Interviewer: The target is a bacterial four helix bundle protein, and the binder is a 72-residue minibinder.

Target sequence: MESKKYRHPQIFADVLVLYKQYFQAHSNLPKLFRVTIGSEILSELSSLMRLITLANFKKENSEDWKEAISCLKDIRSRVELLKSYFFVAWEMKLISHGFYADVSNRIESISKQAARWEAWIRKQLTNNKHRS

Starting binder: NPEESFLRISIEVLRVLIKAMRAFIAAERASGDDDDDDDEEEEDEEMLKSLERLKKRLERRLAKLIAKNARQ

Computed backbone of the complex, before any changes:
Amino acid sequence: MESKKYRHPQIFADVLVLYKQYFQAHSNLPKLFRVTIGSEILSELSSLMRLITLANFKKENSEDWKEAISCLKDIRSRVELLKSYFFVAWEMKLISHGFYADVSNRIESISKQAARWEAWIRKQLTNNKHRS
Amino acid sequence: NPEESFLRISIEVLRVLIKAMRAFIAAERASGDDDDDDDEEEEDEEMLKSLERLKKRLERRLAKLIAKNARQ
């Protein structure tokens, strides 16, 4: 019944920490950067929180699980884009090496968690097909 | 290839970013704030030049990576 629950609260917490961390740095960026790539970073982080929430609600049946997989694939694509955004900020000397290292590690953790969550769902779908 | 994928994404990010920044600068000039434009305009142009240089550096890295993977 609940013996196979996947731990999604950690991925949401990690995204929230990343959002708060970036938001504190955001105001220190040059205006042109803030209104372009900075705006996209904030939008992508908000999208991650929304996608995690939607995926978490999709647990009632096989169709829900397929929708959750779609959300998780979208999350994984968006974290790859975020890696590039922060890389550009770092190369332009707009964020410190310590900040860049920290957000990069957090993004990688988010990506791995999304991949593990997707793999768990796919295994459940395969097991259900085997029963039928 | 993770490095190739990262370079390709980053180059595309820079292409879109530079285009967006040019559009934003053009929109600012059209709105007509004349008194402060010289200093801000110079900073914006230097940022664009730096981004263009970064993009060219990444393009050269990608070309070298592709050439290396093709076994010379």

Where do they meet?

Designer: On a helical, largely hydrophobic face of the target, running from L32, F33 and I37 across Y85, V88 and M92 to L81 and F87, with charged residues such as K31, E80 and E91 around it. Two binder helices lie against it. All structures and binding outcomes here are computed by a prediction model, not measured.

Interviewer: The first step changes the binder by F24Y+E28G+E40A+L58I. What happens?

Designer: Predicted binding is about the same, so the start remains the running best. Y24 still rests on the target's L32 and V35, and I58 on its F87. G28 gives up a salt bridge to the target's K31, which the binder's E40 only grazed. That bridge appears dispensable.

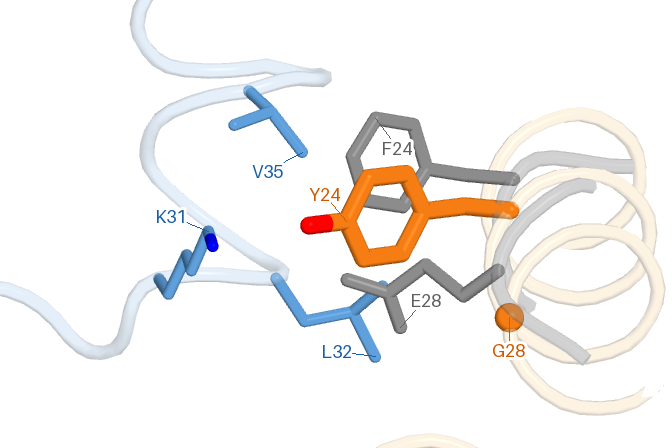
F24Y+E28G beside target K31, L32 and V35, with old side chains gray, new ones orange and target residues blue. Each close-up shows one of several predicted models, with close polar atoms joined by dashes; the text counts only contacts that most of the models share.

Interviewer: What about E28L+L51K?

Designer: The calculation strongly disfavors it, and the complex cannot be placed reliably. Binder L51, in the second helix, had leaned on the target's M92. Since losing the E28 bridge was tolerated before, I suspect the charged lysine in a greasy spot, though neither change is tested alone.

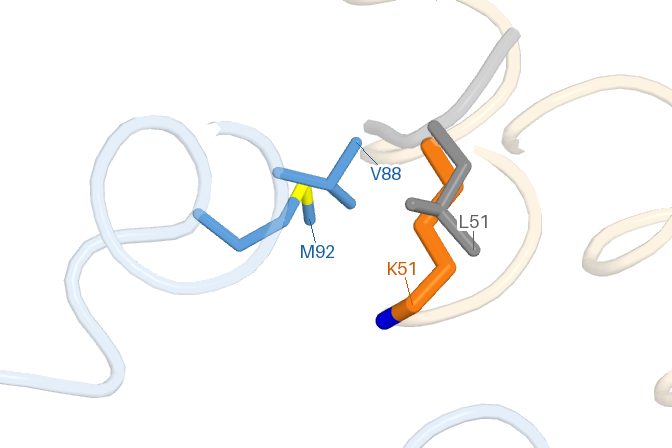
L51K with target V88 and M92.

Interviewer: And F6H+I9A+L51E+L54V?

Designer: That is much less likely to bind, by the model. H6 keeps the target's K83 and F87, but A9 no longer reaches its L81. E51 sets a charge against the target's M92, and V54 trades V88 for M92. Smaller or more polar side chains probably cover this hydrophobic surface less well.

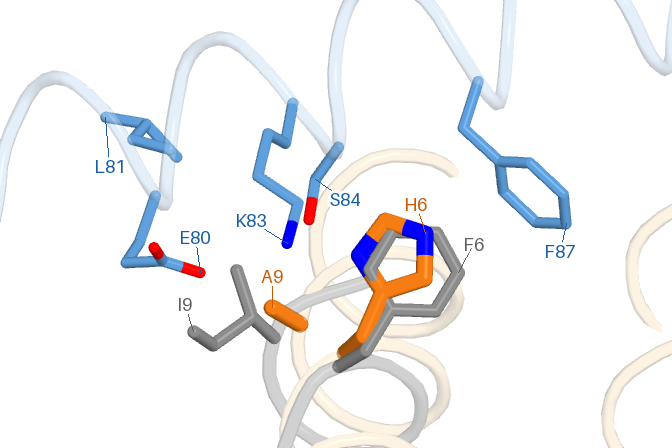
F6H+I9A near target E80, L81, K83, S84 and F87.

Interviewer: How does I9M+L14I+A20L+L51Y fare?

Designer: It is predicted to impair binding. M9 only brushes the target's L81, I14 stays on V88, and L20 hardly meets T36, like the alanine before it. Y51 spreads over the target's V88 and M92, while binder M21 loses target F33. The bulkier ring may disturb the fit, but the blame could be shared.

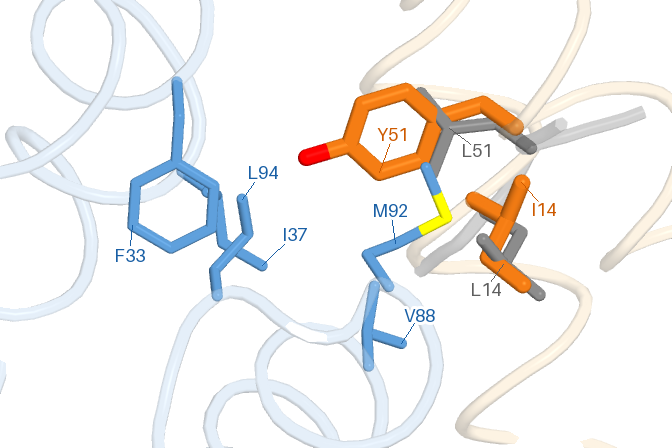
L51Y+L14I among target F33, I37, V88, M92 and L94.

Interviewer: Next is F6H+V13Y+E28S+D44L.

Designer: The model makes binding far less likely and finds no dependable arrangement. The original binder residues met the target at K83 and F87, Y85, K31 and L32, respectively. A tyrosine may not fit where V13 nestled against Y85, although the histidine could also contribute.

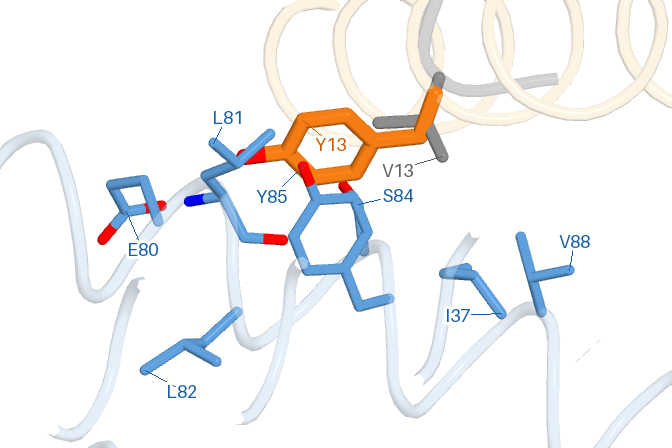
V13Y, laid onto the earlier design's pose, with target I37, E80, L81, L82, S84, Y85 and V88.

Interviewer: What does M21S+E28G do?

Designer: Predicted binding holds steady, and the start is kept. Binder M21 covered the target's L32, F33 and T36, whereas serine touches only L32, and the K31 bridge goes again. Binder I25 leaves L32, but L17 picks up the target's T36 and L54 its M92, which may compensate.

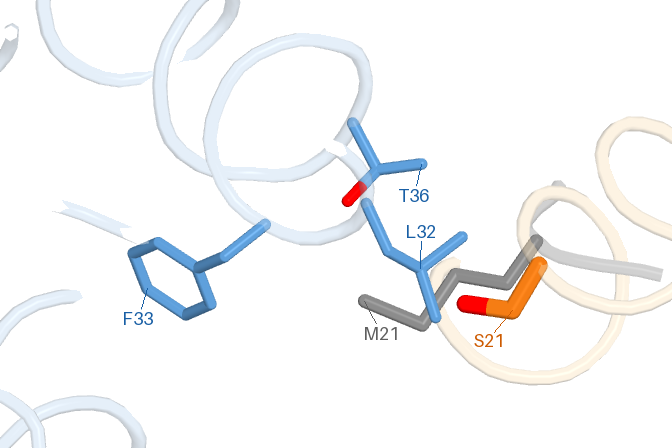
M21S facing target L32, F33 and T36.

Interviewer: And V13F+L17Y, both in the first helix?

Designer: The pair is heavily disfavored by the calculation. F13 adds the target's L81 and S84 to Y85, and Y17 extends from the target's I37 to its T36, E40 and Y85. Meanwhile binder I9 loses L81 and binder M21 loses F33. My inference is that the rings crowd the interface and displace their neighbors, so touching more need not mean fitting better.

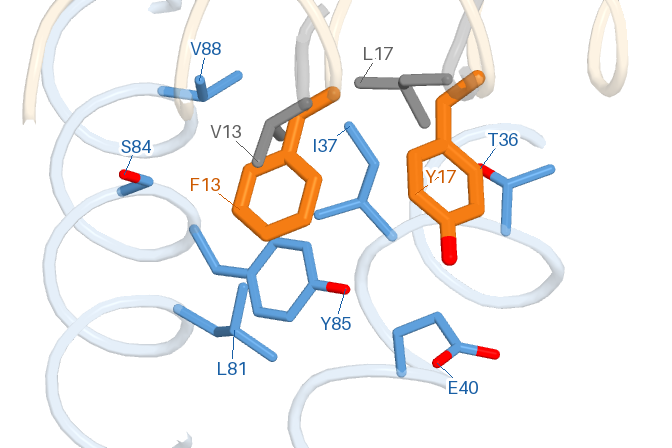
V13F+L17Y against target T36, I37, E40, L81, S84, Y85 and V88.

Interviewer: What comes of I9R+S10T?

Designer: This is predicted to improve binding, and it becomes the running best. R9 keeps the contact with the target's L81 and adds packing and a salt bridge with its E80. T10 preserves the hydrogen bond to the target's S84 and now also nestles against S84 and F87, plausibly through its extra methyl group. Either change, or both, could be responsible.

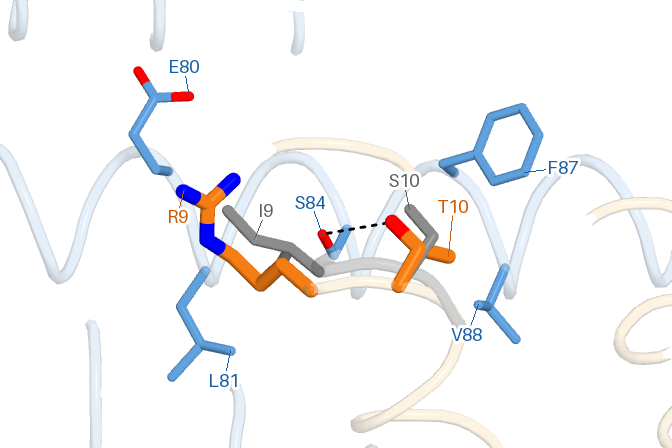
I9R+S10T with target E80, L81, S84, F87 and V88.

Interviewer: From there, R9L+F24Y?

Designer: The calculation sees little difference, so R9 and F24 stay. L9 lies against the target's E80 and L81 without a salt bridge, and Y24 holds its L32 and V35 while letting go of K31. Packing at binder position 9 may therefore matter more than charge.

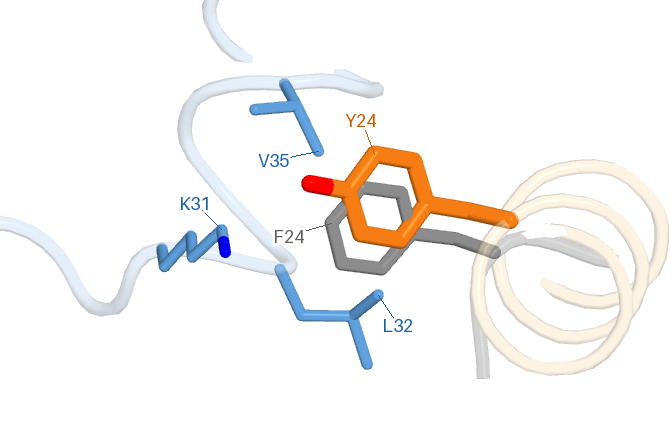
F24Y next to target K31, L32 and V35.

Interviewer: How about F6Q+R9K+L54A+R57I?

Designer: A large loss of binding is predicted, with no trustworthy docking. The binder gives up the F6 ring that lay on the target's K83 and F87, along with L54's packing and R57's salt bridge at E91. K9 at least keeps its charge. Weakening both helices together probably removes too much support.

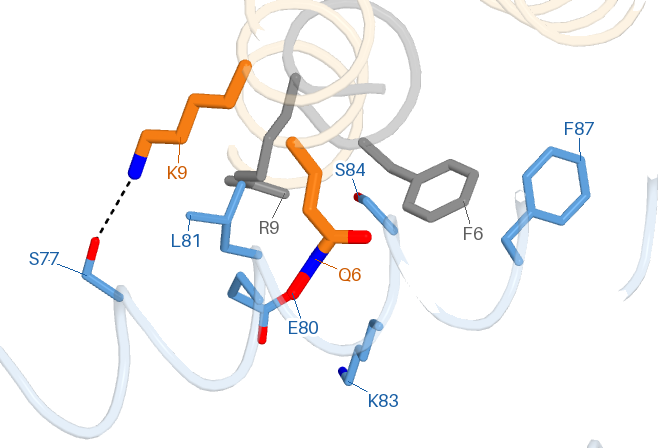
F6Q+R9K near target S77, E80, L81, K83, S84 and F87.

Interviewer: Then V16G+M21S+E40Q+M47G?

Designer: The calculation favors it, and all four changes enter the running best. Binder position 16 has no lasting target contact either way. S21 retains only the target's L32, Q40 drops a bridge that E40 had been making to K31, and G47 leaves P30 and just skims L32 and F33. Binder I25 and D44 also lose L32, but L17 and A20 gain the target's T36, and L51 gains its F33. Removing the methionines may let the helices settle closer, though M21S brought no gain in its earlier pairing.

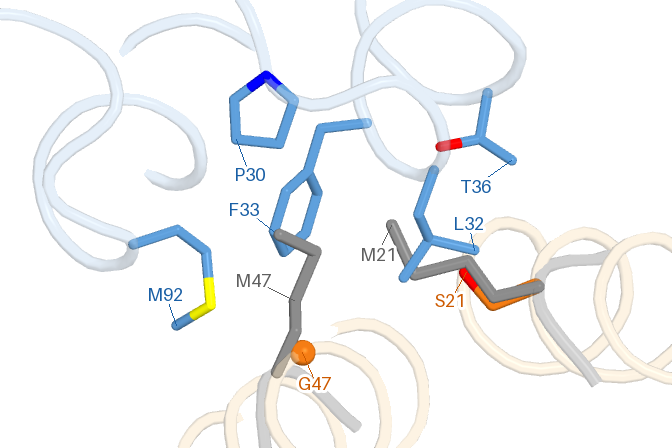
M47G+M21S around target P30, L32, F33, T36 and M92.

Interviewer: What follows from E41I+R57K?

Designer: Predicted binding hardly moves, and neither change is kept. Binder position 41 stays clear of the target. K57 only grazes the target's E91, where arginine made a salt bridge, so this bridge also seems optional.

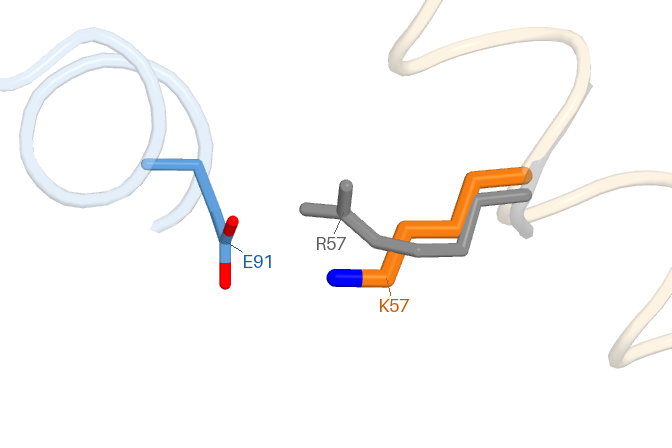
R57K opposite target E91.

Interviewer: And F24V+S50G?

Designer: It is about as likely to bind, by the model, so the running best stands. V24 loses the target's K31 but still reaches L32 and V35, and G50 largely withdraws from its M92. Apparently binder position 24 does not need a ring.

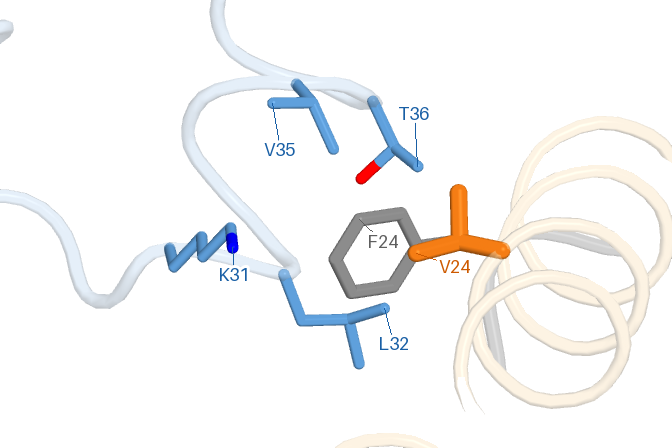
F24V with target K31, L32, V35 and T36.

Interviewer: What of L14I+A20S+I25P+S50N?

Designer: This set is disfavored by the calculation. I14, S20 and N50 keep their respective target partners, V88, T36 and M92. P25 loses a faint touch on the target's L32, and binder L54 loses M92. Those shifts explain little. Proline may distort the first helix, and L14I has now appeared in two losing steps.

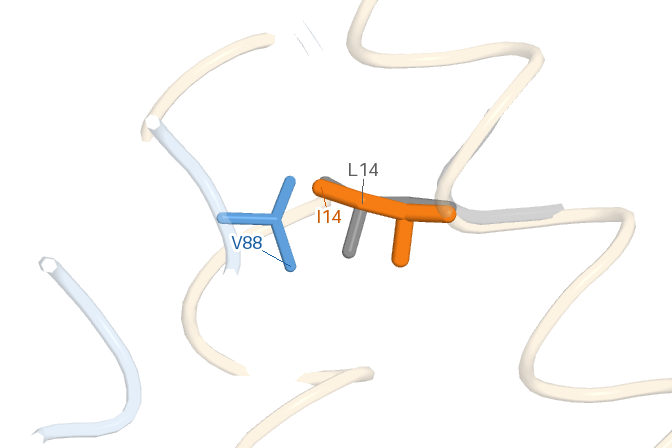
L14I against target V88.

Interviewer: How does R9Y+V13I+L51R+L58V do?

Designer: It is predicted to impair binding severely, and no reliable complex emerges. Arginine replaces the binder leucine that lay on the target's F33 and M92, plausibly a poor place for a charge. The other changes alter side chains that met the target's E80 and L81, Y85 and F87, so the cause remains uncertain.

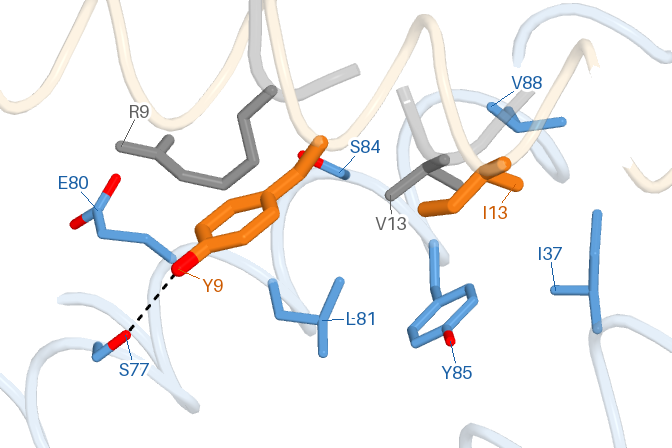
R9Y+V13I among target I37, S77, E80, L81, S84, Y85 and V88.

Interviewer: And R9P+V13L+S21E+L48Y?

Designer: By the model, binding becomes much less likely. P9 abandons the target's E80 and L81 and may kink the helix. L13 adds the target's S84 to Y85, and Y48 remains marginal at its L32. E21 hydrogen bonds to the target's T36 but brings a charge against L32 and F33. Binder A20 loses T36, and E28 loses its K31 bridge. The proline and glutamate are suspects, as is the added bulk at position 13.

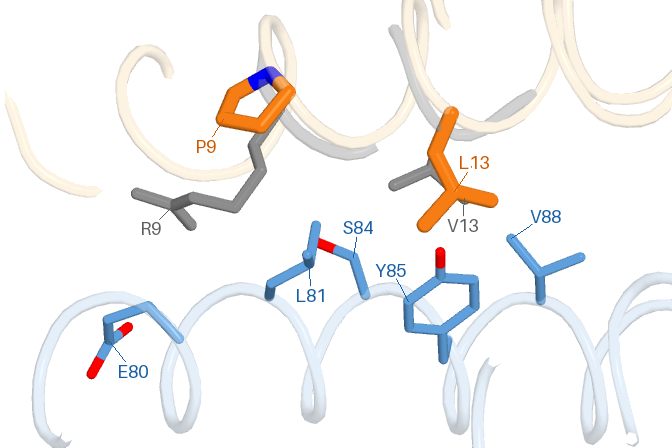
V13L+R9P beside target E80, L81, S84, Y85 and V88.

Interviewer: What does D36A+S50G give?

Designer: The prediction is essentially unchanged, and neither is adopted. Binder position 36 sits in a loop with no steady hold on the target. G50 again only brushes the target's M92, suggesting that the serine contributes little.

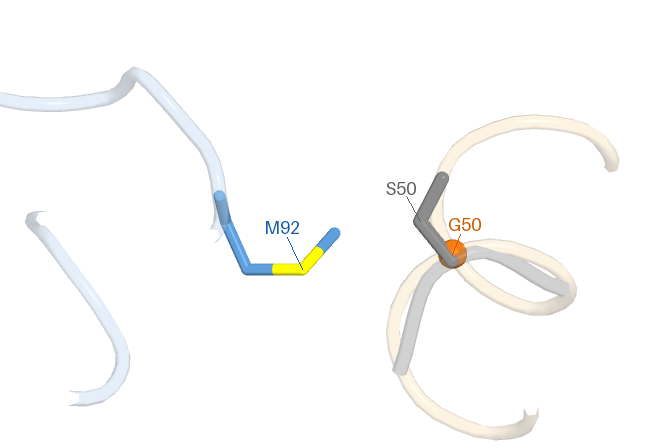
S50G near target M92.

Interviewer: Which design comes out best overall?

Designer: The one carrying I9R+S10T+V16G+M21S+E40Q+M47G. It is predicted to bind better than the start, with a confidently modelled interface.

Final binder: NPEESFLRRTIEVLRGLIKASRAFIAAERASGDDDDDDDQEEEDEEGLKSLERLKKRLERRLAKLIAKNARQ

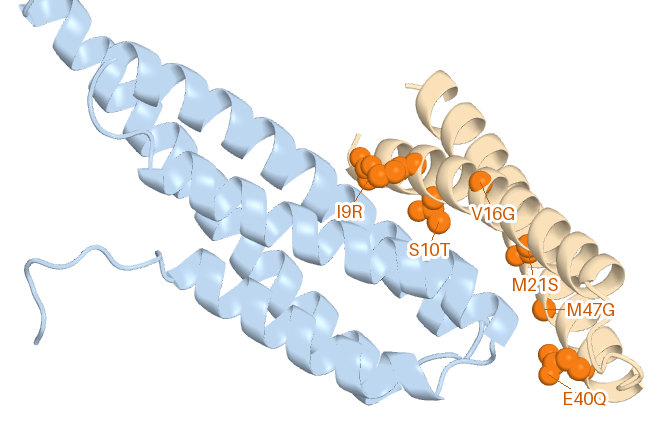
The whole final complex, with the target pale blue, the binder pale orange and side chains that differ from the start as orange spheres.

Interviewer: So what does this target want from a binder?

Designer: The predictions favor a snug hydrophobic core. On the first helix, binder F6 meets target F87, V13 meets Y85, L14 meets V88, and L17 meets T36 and I37. On the second, binder L51 covers target F33 and M92, L54 covers V88, E91 and M92, and L58 meets F87.

They also favor arginine or leucine at binder position 9, reaching the target's E80 and L81, together with threonine at 10, hydrogen bonding to its S84. Small residues at binder positions 21 and 47 suit the patch around the target's L32 and F33, while position 24 accepts phenylalanine, tyrosine or valine. The salt bridges to the target's K31, E80 and E91 each look expendable.

Avoid anything larger than valine at binder position 13, charge or a bulky ring at 51, polar replacements at 6, and proline in the first helix. Each appears only in disfavored designs, but always alongside other changes, so these warnings are inferences from the pattern.